# Side-chain swaps in a nanobody against FliW

A phenylalanine, the second of an adjacent pair on a short helix, lay at the heart of the site on the *Paenibacillus* flagellar assembly factor FliW. Prolines and several glutamates lay nearby. All structures and effects on binding described here were computational estimates and had not been tested experimentally.

Target sequence: MNVDSPVFLFDQGIPGFENLRQFIFLEIEGNIPMRLMKSLEDQHISLLVVSPFFIYPEYEWELSEPVKQELLIKTEADVEVWSIVTLPAEPSQATLNLLAPLVLNRNEKVGKQLILHDSTYSSRAPLIRA

Starting nanobody (VHH): EVQLVESGGGLVQAGGSLRLFCAASGFTVSDFYMAWLRQAPGKRREWVALISQEGNTRYADSVKDRFTISRDNAKNTVSLQMNSLKPEDTAIYFCARIGPLKNRLWGQGTQVTVSS

Predicted starting complex, target first:
């Protein structure tokens, strides 16, 4: 199926790449819900992301009203959450960042990286759980 | 109004089978991760099985190869096929919508009792 990937606007960029605002999320074939988050503004910047709920179904936090307003979130069906994956040389040691989720409005095509300041979630949670 | 209603629980002998059903209203099940959890007497609630929006499934080790989660998008339902049941599977089973936000939407649960 030839479907163009929608462009998501990160109006504040993301930490470390504040000047990159336009991203696409490309599907990766496999048994785990993963995407390649690619910058349209710098072809060298691609981030691997995973659905945190597939790995950690207990993952839960509150989205503040200011963030809901910023992202134009009206219902829970608007919301997608991704966690950035870090792949070290040893793939069994891969981690995902549960402390700083990427939050998207799938309908309005906007996104933001949050930091869960009051949580105990790890920025380097194991992707492969023991 | 959003709602989940579980059914299909009951009393069954060890080695037997049951199929649980979860009917959703007020939202589309394929837009969310859906899960089954269970709570045995005196124990914490534990996840059992989940299914992603794309249909990927994952199971707790204790039920792997015995339980199968599935989704019927036309009926807006999620089900849990439970085979080779053990007394240790005795619990209240809850269907849940796993959300990106703090959303513990689940029903009242359905009792499964496995006799030896």
């Amino acid at each position: 199926m030839n479907v163009d990937s929608p462009v998501f606007l990160f109006d504040q960029g993301i930490p470390g790449f504040e000047n990159l605002r336009q991203f696409i999320f490309l599907e990766i074939e496999g048994n785990i819900p993963m995407r390649l988050m690619k910058s349209l503004e710098d072809q060298h910047i691609s981030l691997l992301v995973v659905s945190p709920f597939f790995i950690y179904p207990e993952y839960e936090w509150e989205l503040s009203e200011p963030v809901k307003q910023e992202l134009l979130i009206k219902t829970e069906a608007d919301v997608e959450v991704w966690s950035i994956v870090t792949l070290p040389a040893e793939p069994s040691q891969a981690t995902l960042n549960l402390l700083a989720p990427l939050v998207l409005n799938r309908n309005e095509k906007v996104g933001k990286q949050l930091i869960l300041h009051d949580s105990t979630y790890s920025s380097r949670a194991p992707l492969i759980r023991a | 109004e959003v709602q989940l209603v579980e059914s299909g629980g009951g009393l069954v002998q060890a080695g037997g089978s049951l199929r649980l059903f979860c009917a959703a209203s007020g939202f589309t099940v394929s837009d969310f991760y859906m899960a089954w959890l269970r709570q045995a007497p005196g124990k914490r609630r534990e996840w059992v099985a989940l299914i992603s929006q794309e249909g990927n499934t994952r199971y707790a080790d204790s039920v792997k190869d015995r339980f199968t989660i599935s989704r019927d998008n036309a009926k807006n339902t999620v089900s849990l096929q439970m085979n080779s049941l053990k007394p240790e599977d005795t619990a209240i089973y809850f269907c849940a919508r796993i959300g990106p936000l703090k959303n513990r939407l689940w029903g009242q649960g359905t009792q499964v009792t496995v006799s030896s």

Residues were numbered sequentially along each chain, without an antibody numbering scheme. Every swap was made in the binder, and each design was built on and compared with the incumbent, the best design up to that point.

## 1. Arg104Asn

Arg104, in CDR3, lay against target Glu60 and formed a salt bridge with it. Arg104Asn likely made the nanobody a looser binder than the starting design. Asparagine still hydrogen-bonded to Glu60, but a short, neutral amide was probably a poor substitute for arginine's reach and charge.

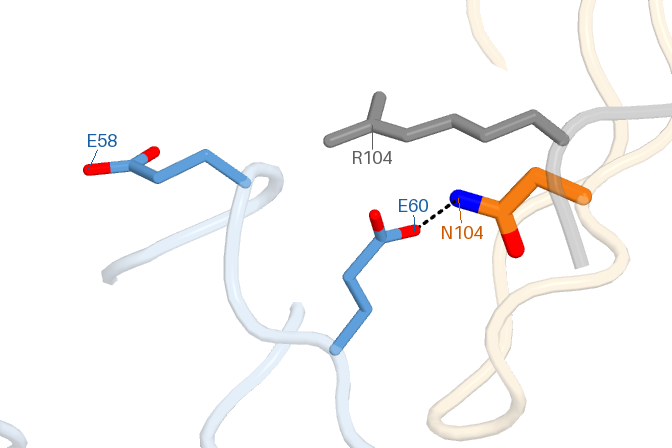
Arg104Asn near target Glu58 and Glu60, with the old side chain in gray, the new one in orange and target residues in blue. Each close-up shows one of several predicted models, with close polar atoms joined by dashes; the discussion ignores those that don't recur across predictions.

## 2. Thr57Lys and Leu101Gln

Thr57 in CDR2 only grazed target Phe54, while Leu101 in CDR3 rested on target Leu63 and Glu76. Swapping in lysine and glutamine, respectively, was predicted to give a stronger binder, and both were carried forward.

Lys57 remained peripheral, and Gln101 lightly brushed target Trp61, Glu62, Leu63, Lys68 and Glu76. Binder Lys102 and Arg104 stopped packing against target Glu62 and Glu60, respectively. Glutamine may have suited these charged surroundings better than leucine, but neither swap could be credited separately.

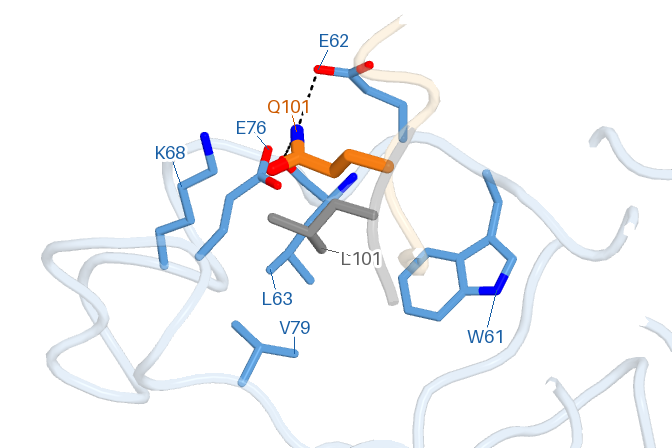
Leu101Gln among target Trp61, Glu62, Leu63, Lys68 and Glu76.

## 3. Phe32Gln

Phe32, in CDR1, covered target Glu76 and Ala77. Phe32Gln appeared detrimental to predicted binding. Glutamine kept only a glancing contact with Ala77. The backbone of binder Asp31 gained a hydrogen bond to target Arg106, and binder Pro100 met target Val79, but these gains seemingly failed to offset the ring's lost packing.

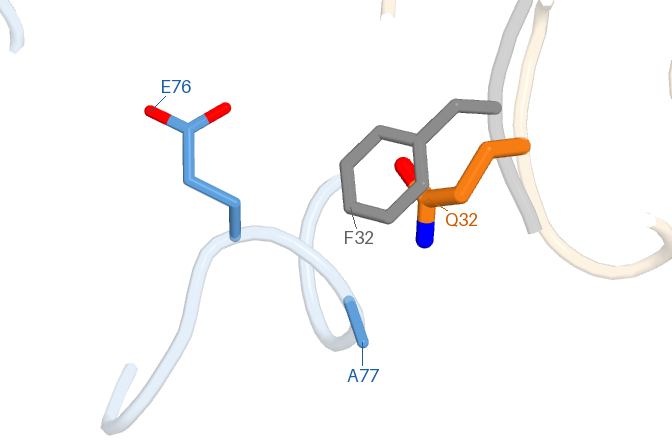
Phe32Gln beside target Glu76 and Ala77.

## 4. Tyr33Phe

Tyr33, in CDR1, sat against target Ser51, Phe53 and Phe54 and hydrogen-bonded to Ser51. Tyr33Phe likely tightened binding in the model, and this design became the incumbent.

Phenylalanine gave up the hydrogen bond but preserved the packing. Binder Asn56 gained contact with target Asn31 and a hydrogen bond to the backbone of target Gly30, while the backbone of binder Asp31 bonded to target Arg106. On this largely nonpolar patch, the hydroxyl may not have repaid the cost of removing it from water.

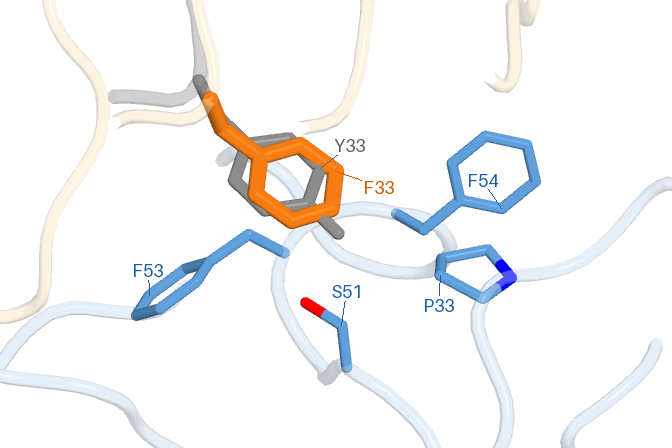
Tyr33Phe with target Pro33, Ser51, Phe53 and Phe54.

## 5. Leu50Met and Arg97Ser

Leu50 in CDR2 contacted target Phe54 and Pro57, and Arg97 in CDR3 formed a salt bridge with target Glu76. Swapping in methionine and serine was predicted to leave a much weaker binder. Met50 retained leucine's partners, whereas Ser97 made no persistent contact with FliW. The missing salt bridge was the likelier cause, although the paired swaps left this uncertain.

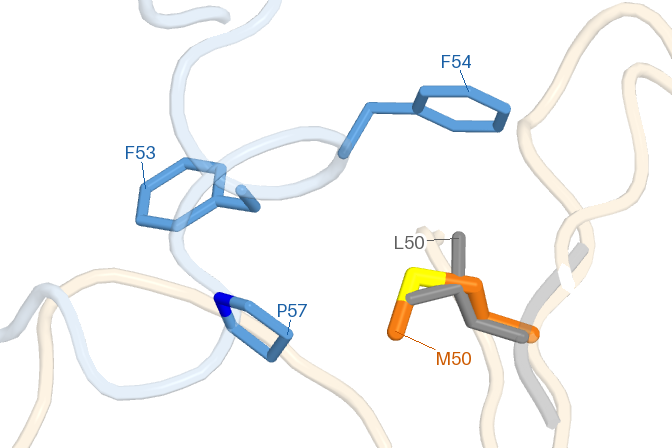
Leu50Met next to target Phe53, Phe54 and Pro57.

## 6. Gln101Arg

In the incumbent's model, Gln101 hydrogen-bonded to the backbone of target Leu63 and leaned on target Glu76. Gln101Arg appeared unfavorable for computed binding.

Arginine formed salt bridges with target Glu60 and Glu62 and a backbone-to-backbone hydrogen bond with target Trp61, while binder Asn103 engaged target Glu76. However, binder Pro100 lost its own backbone bond to Trp61, and binder Lys102 left Glu60. The new charge pairs may not have compensated for this rearrangement of CDR3.

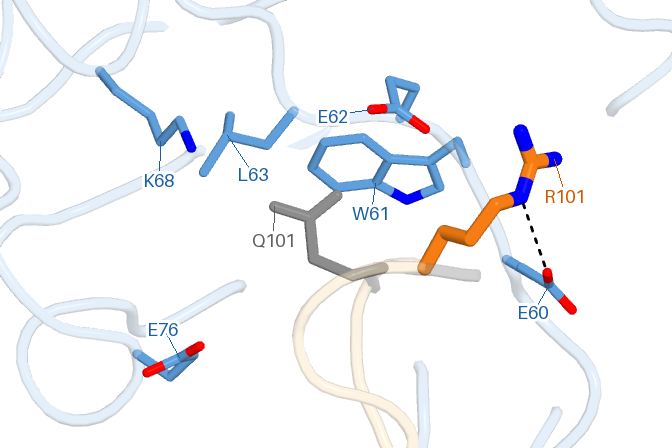
Gln101Arg with target Glu60, Trp61, Glu62, Leu63 and Glu76.

## 7. Phe32Trp and Gly99Lys

Phe32 lay on target Glu76 and Ala77, and Gly99 in CDR3 skimmed target Phe53 and Tyr59. Together, Phe32Trp and Gly99Lys likely made binding looser. Tryptophan kept the same partners, and Lys99 formed a salt bridge with Glu76, which binder Gln101 no longer packed against. Lysine may merely have displaced an existing contact, but the larger ring could also have been responsible.

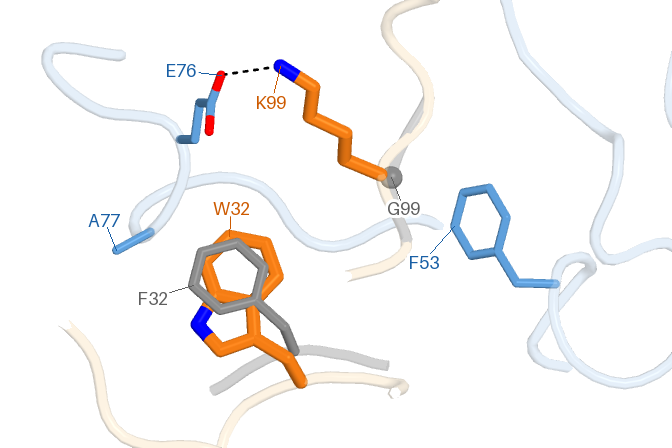
Phe32Trp and Gly99Lys near target Phe53, Glu76 and Ala77.

## 8. Pro100Val

Pro100, in CDR3, nestled against target Phe53, Trp61 and Val81, and its backbone hydrogen-bonded to that of Trp61. Swapping in valine was expected to weaken binding. Val100 touched Trp61 and target Leu63 but not Phe53 or Val81. Binder Gln101 took over the backbone bond and lost its packing on target Glu76. Proline's rigid ring probably held the loop in a shape that fitted this hydrophobic surface.

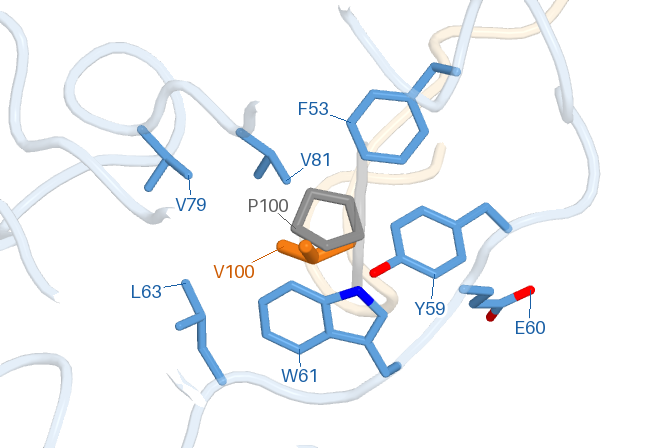
Pro100Val among target Phe53, Trp61, Leu63 and Val81.

## 9. Arg104Met

In the incumbent, Arg104 donated hydrogen bonds to the backbone of target Pro57 and Tyr59. Arg104Met appeared severely detrimental to modeled binding. Methionine found no lasting partner on the target. It offered length but no side-chain donors, suggesting that arginine's polar tip anchored this end of CDR3.

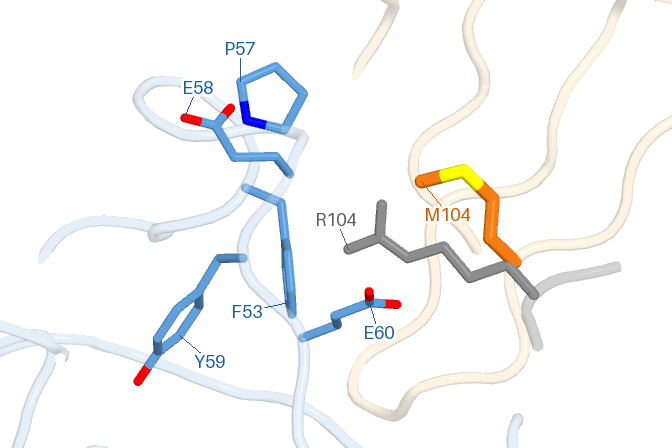
Arg104Met beside target Pro57, Glu58, Tyr59 and Glu60.

## 10. Lys102Arg

Lys102, in CDR3, rested against target Glu60. Lys102Arg likely made the binder neither tighter nor looser, and lysine was retained. Arginine kept the Glu60 contact and also reached target Trp61. Either long, positive side chain seemed acceptable beside this acidic loop.

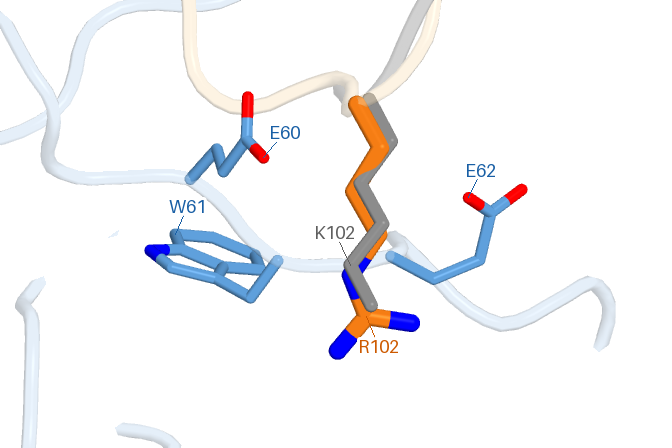
Lys102Arg with target Glu60, Trp61 and Glu62.

## 11. Arg97Thr

Arg97 was paired with target Glu76 through a salt bridge. Swapping in threonine was predicted to give a weaker binder. Like serine in design 5, it made no stable target contact, and binder Arg58 also lost its packing on target Ile55. This isolated swap suggested that the incumbent's pose relied on a long, positive side chain reaching Glu76.

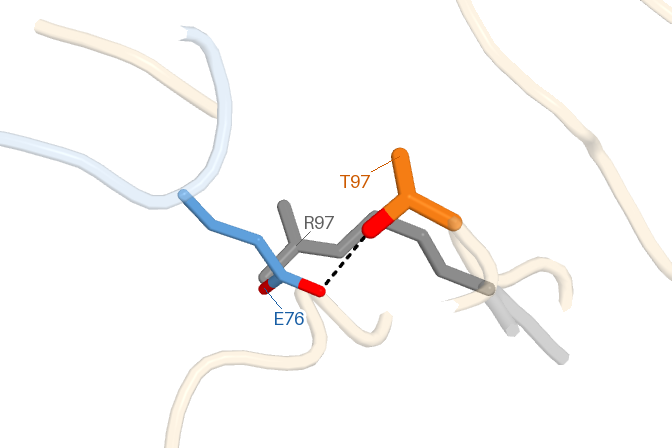
Arg97Thr and target Glu76.

## 12. Glu54Leu and Arg104His

Binder Glu54, in CDR2, formed a salt bridge with target Arg35, while Arg104 bonded to the backbone of target Pro57 and Tyr59. Glu54Leu with Arg104His appeared highly detrimental to predicted binding. The complex could not be modeled reliably, so no new contacts were assigned. Removing polar anchors from separate loops may have unsettled it, with each swap's share unknown.

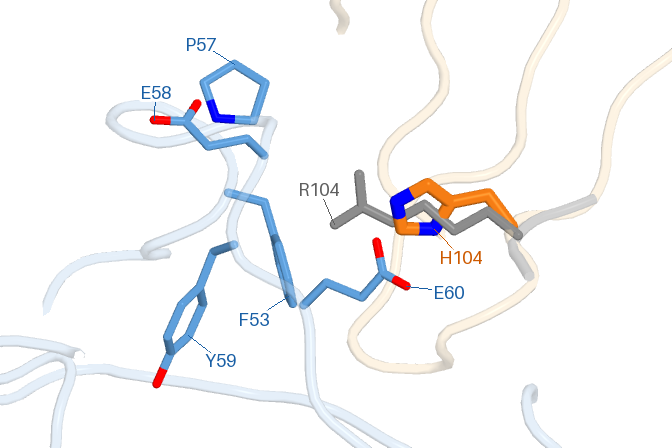
Arg104His near target Phe53, Pro57, Tyr59 and Glu60.

## 13. Gln101Arg and Arg104Gly

Gln101 touched target Glu76 and bonded to the backbone of target Leu63, and Arg104 held the backbone of target Pro57 and Tyr59. Gln101Arg with Arg104Gly likely made binding far looser. Again, no trustworthy binding arrangement emerged. Gln101Arg alone had fared less badly, so removing the side chain at position 104 probably added to the predicted loss.

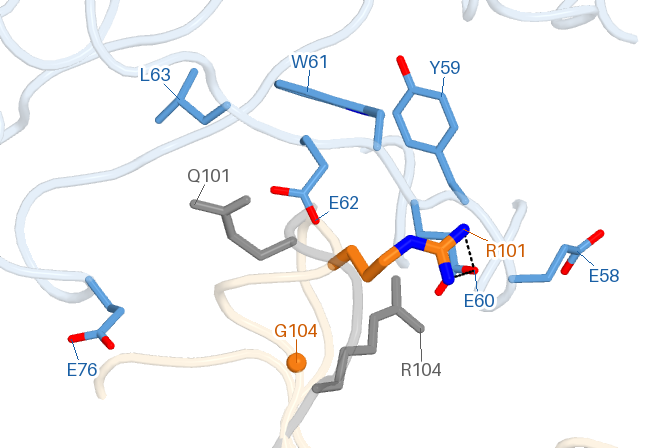
Gln101Arg and Arg104Gly with target Tyr59, Glu60, Glu62, Leu63 and Glu76.

## 14. Phe32Gln and Arg104Gly

Phe32 covered target Glu76 and Ala77, and Arg104 gripped the backbone of target Pro57 and Tyr59. Swapping in glutamine and glycine was predicted to leave a far weaker binder.

Gln32 contacted Ala77 and hydrogen-bonded to its backbone, but Gly104 had no consistent partner, and binder Arg58 stopped packing against target Ile55. Phe32Gln alone had cost less, albeit in an earlier incumbent, which again implicated the loss of Arg104.

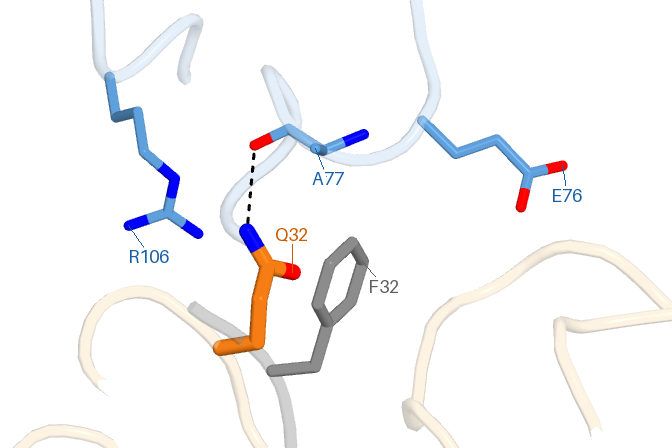
Phe32Gln near target Glu76, Ala77 and Arg106.

## 15. Leu50Asp

Leu50 made nonpolar contact with target Phe54 and Pro57. Leu50Asp appeared beneficial to predicted binding and was carried forward.

The nanobody shifted on the target, leaving Asp50 only in faint contact with Pro57. Binder Phe33 reached target Ile32, and framework Leu37 settled against target Pro57 and Glu58. Binder Phe32 left target Glu76 and Ala77, and binder Asp31 lost its bond to target Arg106. Aspartate's own contacts did not explain the gain, which probably came from the new pose.

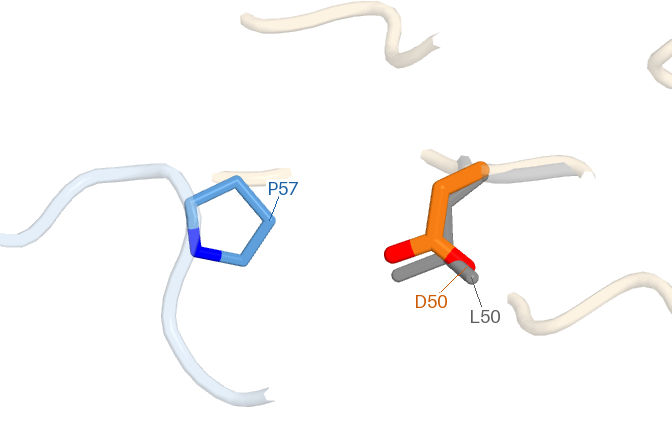
Leu50Asp beside target Pro57, with the old binder superimposed on the new pose.

## 16. Gly99Thr

In the shifted pose, Gly99 lay at the edge of target Ser51, Phe53 and Phe54. Gly99Thr likely made the computed binding tighter, and it was kept.

Threonine touched those residues just as lightly. However, binder Pro100 gained packing on target Pro33 and Ser51, and binder Gln101 on target Arg106, while binder Lys102 gave up a salt bridge with target Glu60. Replacing flexible glycine with a small, branched residue may have steadied CDR3 in a better-fitting shape.

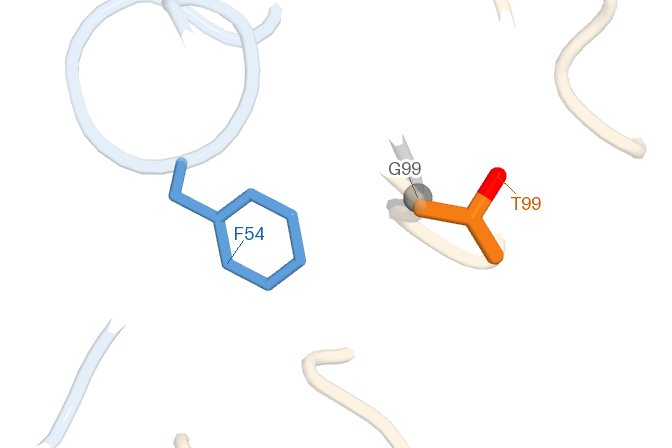
Gly99Thr next to target Phe54.

## 17. Arg104Phe

Arg104 now lay along target Phe53 while still bonding to the backbone of target Pro57 and Tyr59. Swapping in phenylalanine was predicted to weaken binding. The ring packed against Phe53 and Pro57, and framework Arg45 gained a salt bridge with target Glu60. Neither apparently made up for arginine's hydrogen bonds, which phenylalanine could not supply.

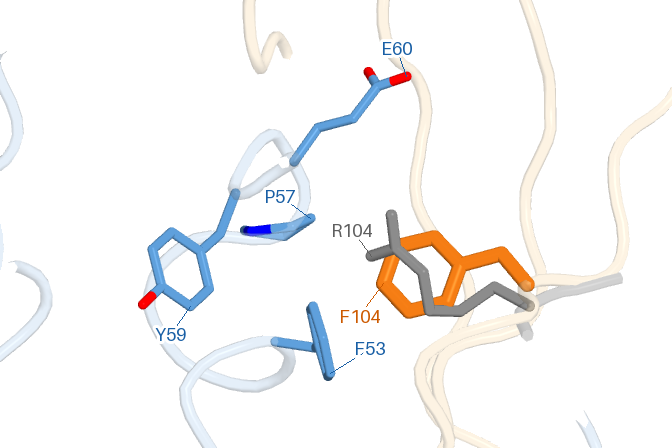
Arg104Phe with target Phe53, Pro57, Tyr59 and Glu60.

## The best design and the preferences of the site

Design 16 was best overall, carrying Tyr33Phe, Leu50Asp, Thr57Lys, Gly99Thr and Leu101Gln. It was predicted to bind far better than the starting nanobody, and its interface was modeled with confidence.

Final sequence: EVQLVESGGGLVQAGGSLRLFCAASGFTVSDFFMAWLRQAPGKRREWVADISQEGNKRYADSVKDRFTISRDNAKNTVSLQMNSLKPEDTAIYFCARITPQKNRLWGQGTQVTVSS

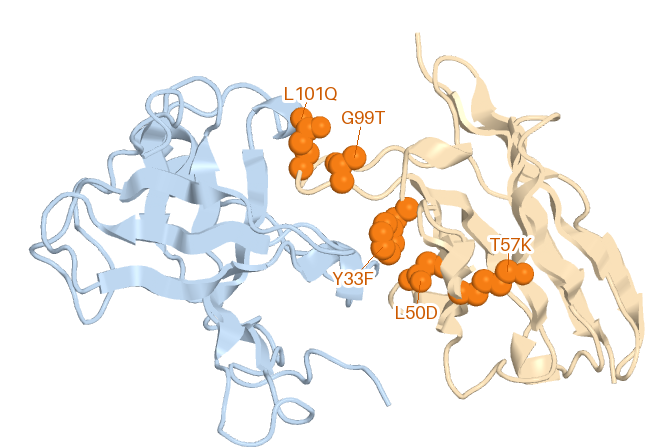
The whole final complex, with FliW in pale blue, the nanobody in pale orange and side chains that differ from the start as orange spheres.

The predictions favored nonpolar cover for the center of the site. Binder Phe33, Ile98 and Pro100 lay on target Phe54, with Ile98 also meeting target Phe53, while binder Ala35, Leu37 and Trp47 surrounded target Pro57. Phenylalanine was preferred to tyrosine at binder position 33, proline to valine at 100, and threonine to glycine at 99. Aspartate at 50 was favored over leucine, seemingly through the change of pose.

Around this core, the models favored hydrogen bonds to the target's backbone. Binder Arg104 bonded to Pro57 and Tyr59, and no replacement tried matched it. Binder Arg58 bonded to Phe54 and Ile55, and binder Gln101 to Ala77. Target Glu76 appeared to suit a long, positive partner, initially binder Arg97 and finally binder Lys102, which also bonded to the backbone of target Trp61 and Val79.

The predictions argued against replacing Arg104 and, at least in the earlier pose, against shortening Arg97 or exchanging Phe32 for glutamine. They also gave no support to adding positive charge simply because glutamates were near: designs with Arg101 or Lys99 gained salt bridges, displaced existing contacts and were expected to bind less well.